Q: What surface of the target does the binder cover?

A: The target is a PqqD family protein from a Methanophagales archaeon, and the binder, a nanobody, is modelled against a mostly helical surface with adjoining loops. All structures and outcomes here are computed, so experiments might show something different.

Q: The target sequence is: MAEVINKKGELAKNQDGTVVLVNEKEQAFQADEPIIAIWQMCDGTRTKEDISTIVIEQTSMTTEDAEKLVSDIIGKLKEVELVT

The starting nanobody is: QVQLVESGGGLVQAGGSLRLSCAASGFTSLPIEVHWYRQAPGKEREWVAAIGVLLGTTHYADSVKGRFTISRDNAKNTVYLQMNSLKPEDTAVYYCNVRAYDANLRRYSYWGQGTQVTVSS

The two are predicted to dock like this:
């Protein structure tokens, strides 16, 4: 059974208006819009596969490209402790 | 090729309503956000509203909050701007803008040709 993904940390805005994701160790990461969007989808109800399915259904991306995009973003978020 | 086609503009009396459409096609990249902008003659282009493609989160300029509603039909890959309680100051060319990313996170920005909205007093 595939694990659902839970986001950690919070979305914050710097003084200059830059949007960042802050993990539970108070480390801030500037993230592009697609990274933030995928992070917000990690609400404890979706697996990586579920997220990829949504991307495929809502775009003309190939399955291969969508799965690569989602996998790369989730991997990055895990690396910096912004998801479990 | 990517195509953005706005439609639904026209002439309407103050207090009236119009619904704009932005039909998108030809994307090989992931659209993340769709924005509406407007530009009145002799003025700078101004942001109106935005919708996130994946979660449907909406944002509005203060000047249109409570009067305009942005929405998306996922099956048709079409974004709408429902404009109610129109005022003469809403008169402008309305442009659709799509921000998209490919699998390598390269950013793309696409614009439509615009649709004219004229609100008579």

I number each chain sequentially, without an antibody scheme, and call the best design so far the reference. The first mutant changes R to E at position 99 and A to M at position 103, both in CDR3. Is it worse at binding than the starting design?

A: Yes, it is predicted to be worse. Neither design settles into a reliable position on the target, so no contacts explain the difference.

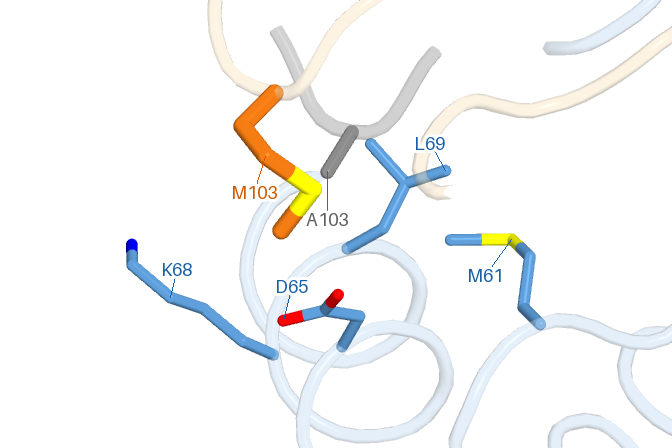
A to M at binder position 103 near target M61, D65, K68 and L69, with the old side chain gray, the new one orange and target residues blue. Throughout, dashed lines are the polar contacts of just the one model drawn; some don't hold up in repeat predictions, and the text doesn't count them.

Q: Does Y to F at position 101, in CDR3, gain or lose affinity?

A: It loses predicted affinity. The replacement removes a hydroxyl, but with both placements uncertain, I cannot name a lost partner.

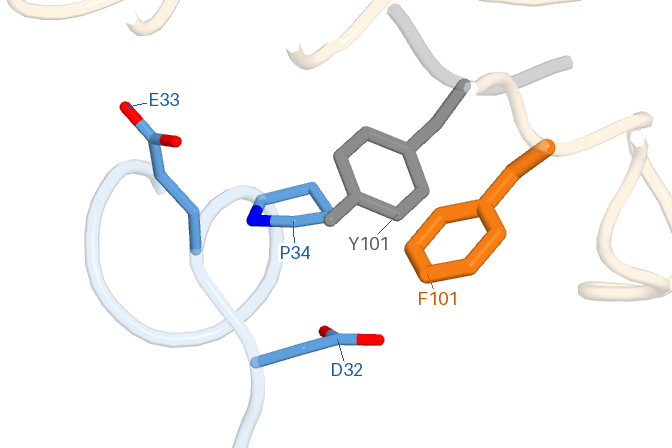
Y to F at binder position 101, with target D32, E33 and P34.

Q: Is the mutant with A to G at position 103 a stronger or weaker binder?

A: Weaker, by prediction. Glycine may loosen CDR3, though there is no dependable binding mode to check that against.

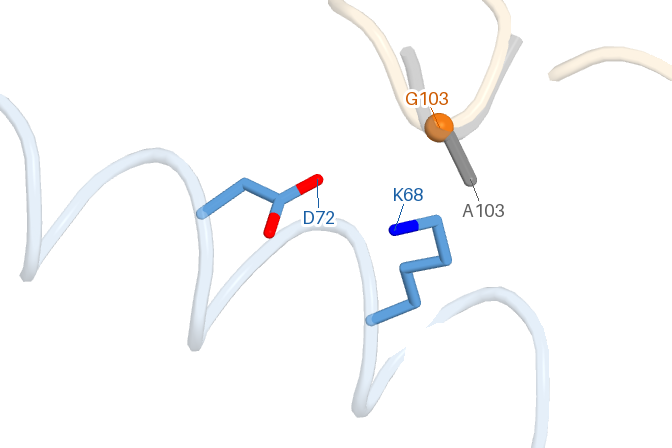
A to G at binder position 103, with the old binder overlaid on the new pose near target K68 and D72.

Q: Would S to Y at position 29 in CDR1, with L to P at position 55 in CDR2, improve our hit?

A: No, it is a predicted setback. One replacement adds bulk and the other restricts the backbone, but the placement remains uncertain and neither can be singled out. The starting design stays the reference.

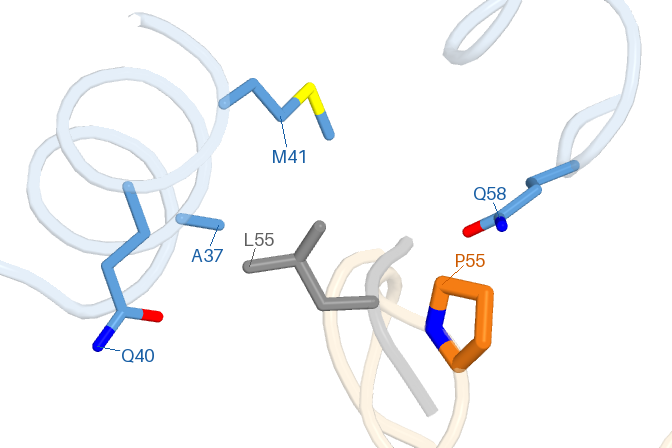
L to P at binder position 55, with target A37, Q40, M41 and Q58.

Q: Does S to A at position 29, with R to H at position 99, make the association less stable?

A: No, the modelled association becomes far more stable. A well-defined complex now appears, in which binder A29 makes a backbone hydrogen bond to target T59, while binder H99 rests against target E33 and hydrogen bonds to it. Smaller side chains may let the loops settle, but the two replacements share the credit. This mutant becomes the reference.

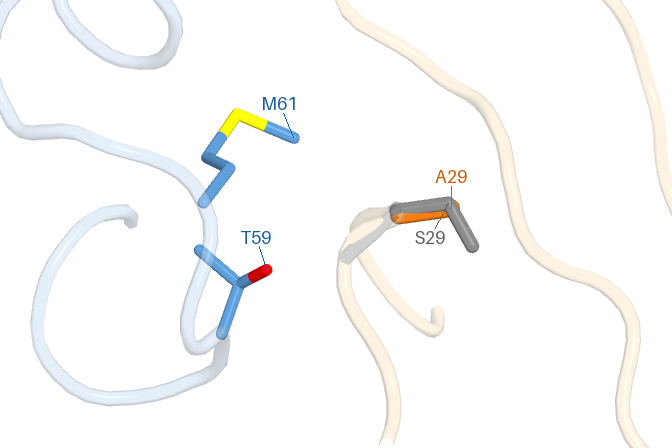
S to A at binder position 29, with target T59 and M61.

Q: True or false: L to M at position 30 in CDR1, with A to H at position 103, binds less tightly than the reference.

A: True, as predicted. Binder L30 lies against target V55, Q58, T59 and L69; methionine keeps T59 and L69 but trades the others for M61. Binder A103 touches target D65, whereas histidine finds no lasting partner. Despite new contacts elsewhere, CDR1 loses its backbone hydrogen bonds to target T59 and S60, which may account for the decline.

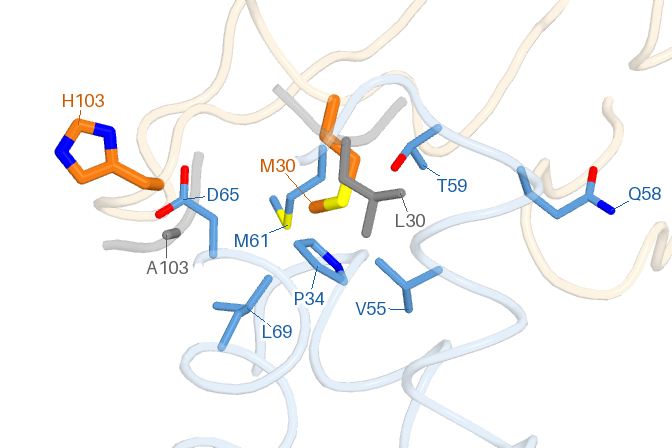
L to M at binder position 30 and A to H at 103, with target P34, V55, Q58, T59, M61, D65 and L69.

Q: Is Y to I at position 101 worse at binding?

A: Yes, far worse in the prediction. Binder Y101 lies against target E33 and P34 and hydrogen bonds to that glutamate. Isoleucine has neither ring nor hydroxyl, and the defined binding mode disappears. Since phenylalanine also fares worse in the starting design, both features may matter.

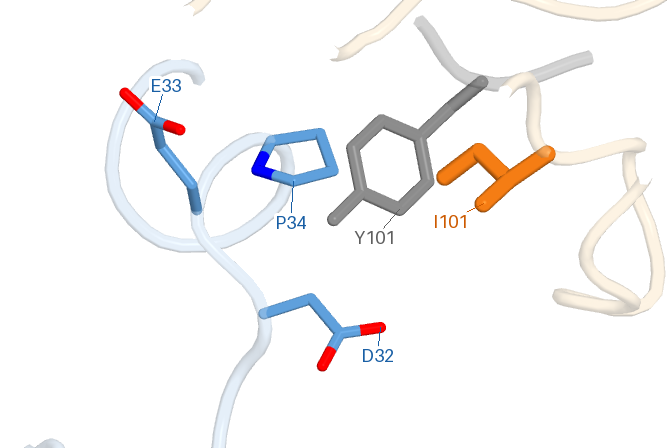
Y to I at binder position 101, with target D32, E33 and P34.

Q: Does L to I at position 30, with Y to W at position 101, gain or lose affinity?

A: It loses a great deal of predicted affinity. The leucine and tyrosine contacts just described give way to an uncertain placement. Either earlier branching at 30 or the larger ring at 101 could fit poorly.

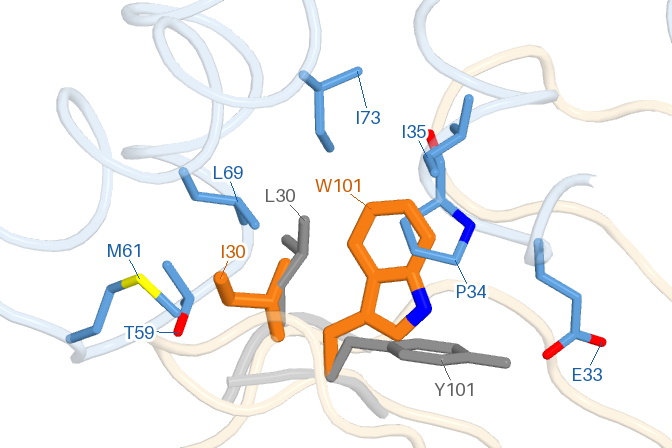
Y to W at binder position 101 and L to I at 30, overlaid on the earlier pose with target E33, P34, I35, T59, M61, L69 and I73.

Q: Is E to G at position 33, in CDR1, stronger or weaker?

A: It is predicted to be far weaker. Binder E33 sits close to the target's own E33, so removing a negative charge might seem helpful, yet the mutant has no reliable placement. The contacts do not explain this; perhaps glycine leaves the loop too flexible.

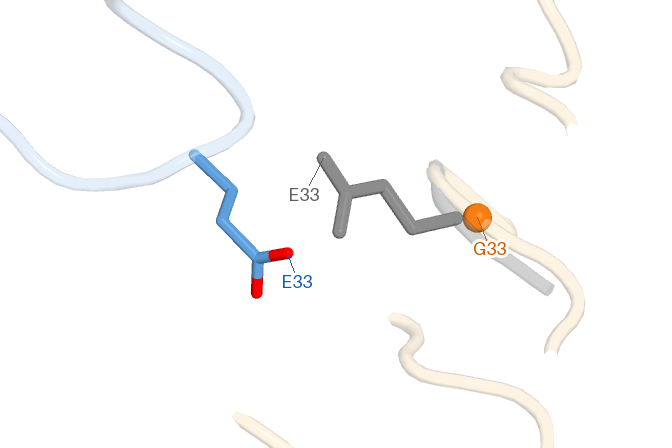
E to G at binder position 33, with target E33.

Q: Would L to F at position 54, in CDR2, improve our hit?

A: No, it is a large predicted setback. Binder L54 touches target M41 and V55, and phenylalanine adds target I54, Q58 and T59. However, binder A29 loses its hydrogen bond to target T59, binder V53 leaves target Q58, and binder L105 leaves target I35. The ring seems to win local contacts by shifting the rest of the interface.

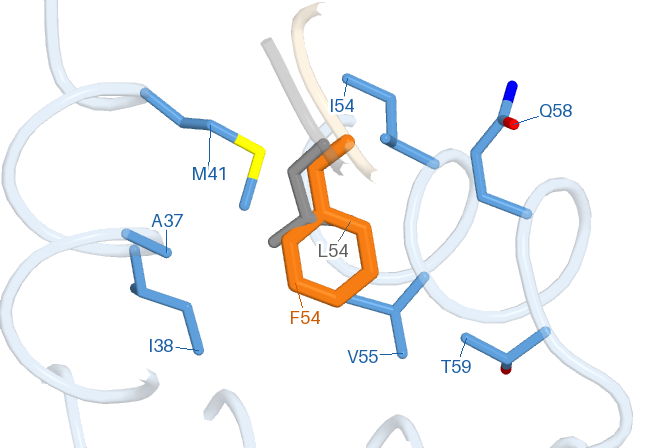
L to F at binder position 54, with target A37, I38, M41, I54, V55, Q58 and T59.

Q: Does L to Y at position 55 make the association less stable?

A: Yes, the computed association is less stable. Both side chains lie on target Q40 and M41. The mutant gains contacts elsewhere, including a hydrogen bond from binder T57 to target Q40, but binder A29, V53 and L105 lose the same partners as with phenylalanine at 54. Again, a ring in CDR2 may reseat the nanobody.

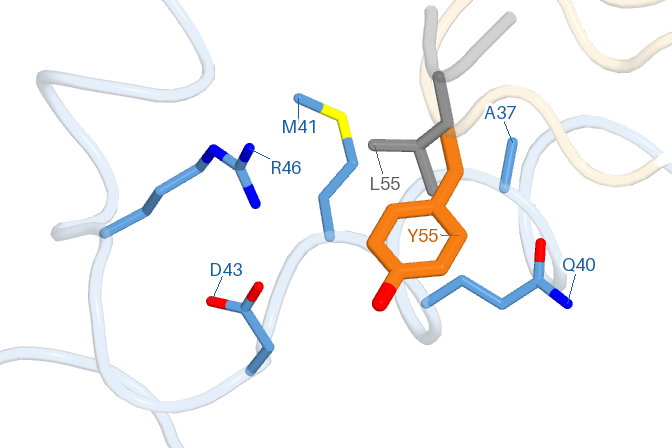
L to Y at binder position 55, with target A37, Q40, M41, D43 and R46.

Q: True or false: A to V at position 29, with D to N at position 102 in CDR3, binds less tightly.

A: True, far less tightly by prediction. In the reference, binder A29 bonds through the backbone to target T59, and binder D102 only grazes target M61 and L69. The mutant has no clear binding mode. Valine may crowd CDR1, or the lost charge may matter.

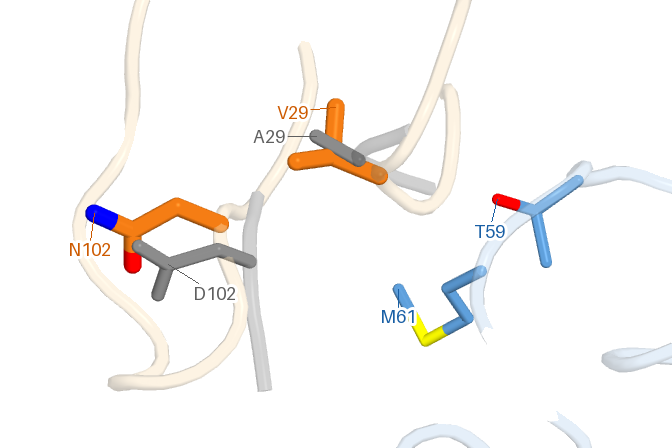
A to V at binder position 29 and D to N at 102, overlaid on the earlier pose with target T59 and M61.

Q: Is D to E at position 102 worse at binding?

A: Yes, it is predicted to be much worse. The charge is kept and the side chain is only a little longer, yet the placement becomes uncertain. Aspartate's faint contacts hardly explain that, so it may instead help shape CDR3.

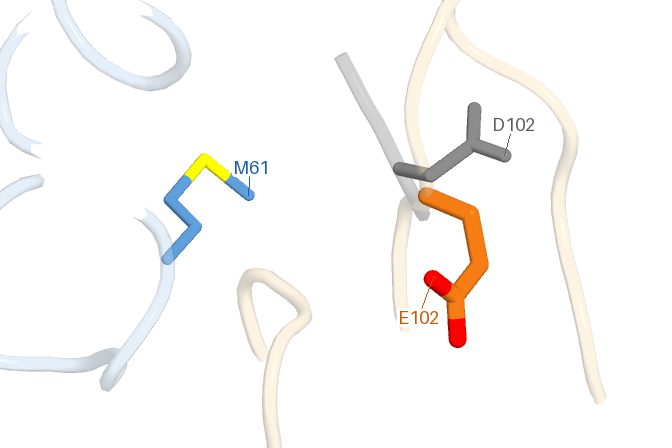
D to E at binder position 102, overlaid on the earlier pose with target M61.

Q: Does L to I at position 54 gain or lose affinity?

A: It loses predicted affinity by a wide margin. Leucine's fit against target M41 and V55 gives way to no dependable placement. Isoleucine is equally large and oily, so together with phenylalanine it suggests that this site selects for shape.

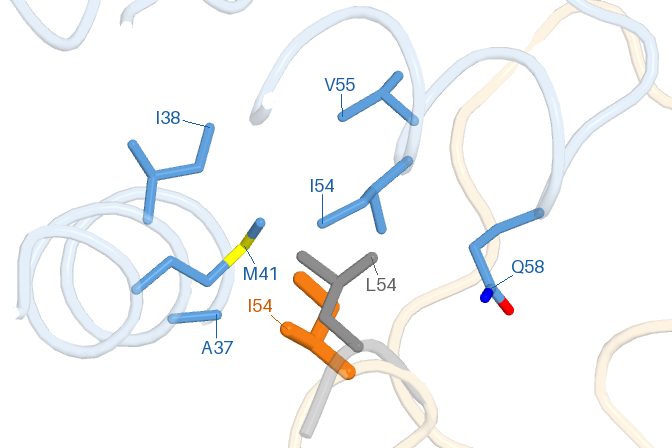
L to I at binder position 54, with target A37, I38, M41, I54, V55 and Q58.

Q: Is F to L at position 27, in CDR1, stronger or weaker?

A: Stronger, by prediction. Binder F27 makes backbone hydrogen bonds with target S60. Leucine stays bonded to S60, though without the backbone-to-backbone link. Binder T28 gains backbone hydrogen bonds to target T59 and M61, and binder N74 meets target Q58. The smaller side chain probably lets CDR1 lie better along this target loop. This mutant becomes the reference.

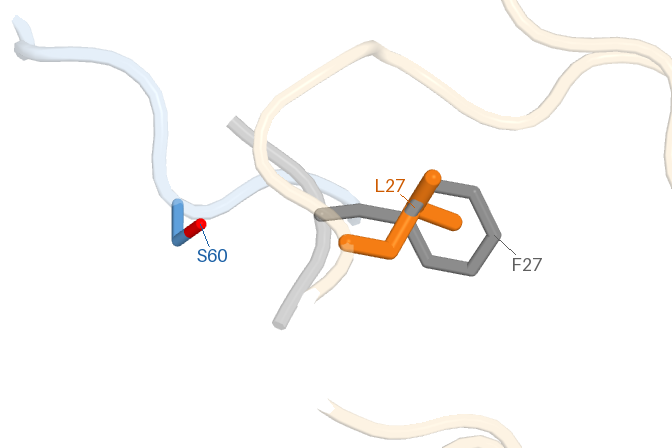
F to L at binder position 27, with target S60.

Q: Would L to Y at position 30 improve our hit?

A: Yes, it is a predicted improvement. Leucine sits on target V55, Q58 and T59, whereas tyrosine lies against target M61 and D65 and hydrogen bonds to D65. Binder L54 also gains target P34 and A37, while binder L27 and T28 lose their backbone hydrogen bonds to the target. A ring with a polar tip plausibly suits a methionine beside an aspartate, and neither methionine nor isoleucine at 30 offers that. This mutant is now the reference.

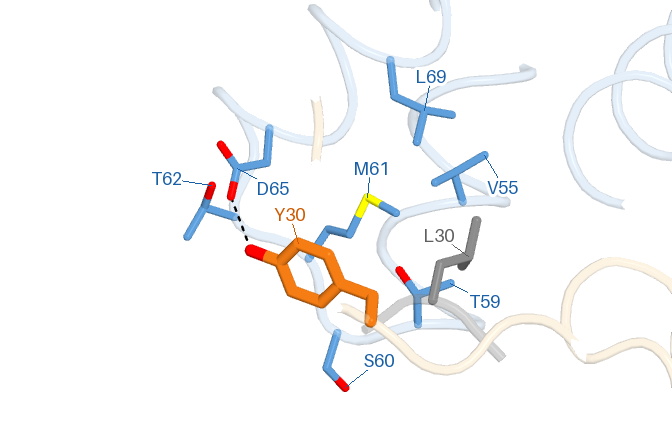
L to Y at binder position 30, with target V55, T59, S60, M61, T62, D65 and L69.

Q: Does I to A at position 32, in CDR1, make the association less stable?

A: Yes, far less stable in the model. Binder I32 covers target E33 and P34, while alanine reaches only E33. Binder Y30 also loses target D65, and binder V53 leaves target Q58, suggesting that isoleucine's bulk braces its neighbors.

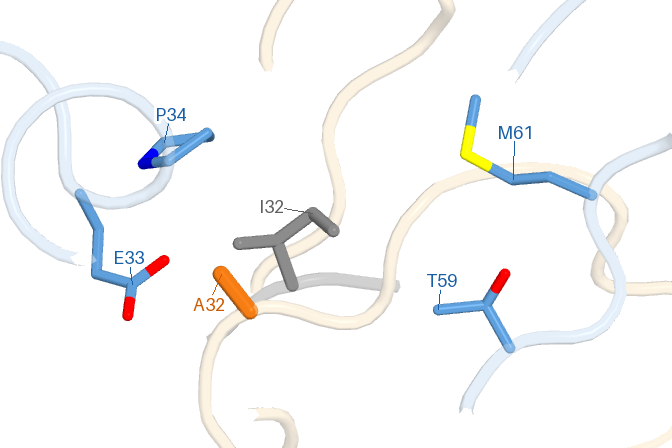
I to A at binder position 32, with target E33, P34, T59 and M61.

Q: Which design is best overall?

A: The one carrying F to L at position 27, S to A at 29, L to Y at 30 and R to H at 99. It is predicted to bind far better than the start, with a well-defined interface.

Its sequence is: QVQLVESGGGLVQAGGSLRLSCAASGLTAYPIEVHWYRQAPGKEREWVAAIGVLLGTTHYADSVKGRFTISRDNAKNTVYLQMNSLKPEDTAVYYCNVHAYDANLRRYSYWGQGTQVTVSS

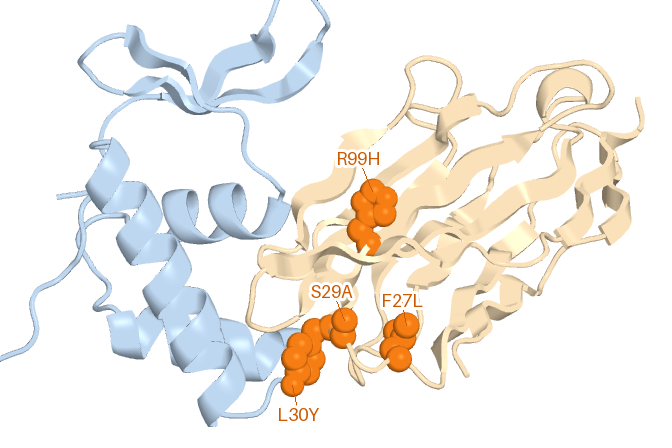
The final complex, with the target pale blue, the binder pale orange and side chains that differ from the start as orange spheres.

Q: What does this target want from a binder?

A: The predictions favor nonpolar side chains of the right shape along its helices. Binder I32, L54, Y101 and L105 surround target P34, with L105 also reaching target L69 and I73. Binder L54 and L55 cover target A37, V55, Q40 and M41 between them, and binder V53 meets target Q58.

They also favor hydrogen bonding at polar spots: binder Y30 to target D65, binder N104 to target K68, and framework R72 of the binder to target Q58. Binder L27, and A29 paired with H99, are favored too, perhaps for how they seat the loops, since none is a main contact in the final complex.

In the binder, the predictions argue for keeping E33, Y101, D102 and A103, and against rings at 54 or 55, isoleucine at 54 and alanine at 32. Extra local contact is not favored when other parts of the interface lose more than it adds.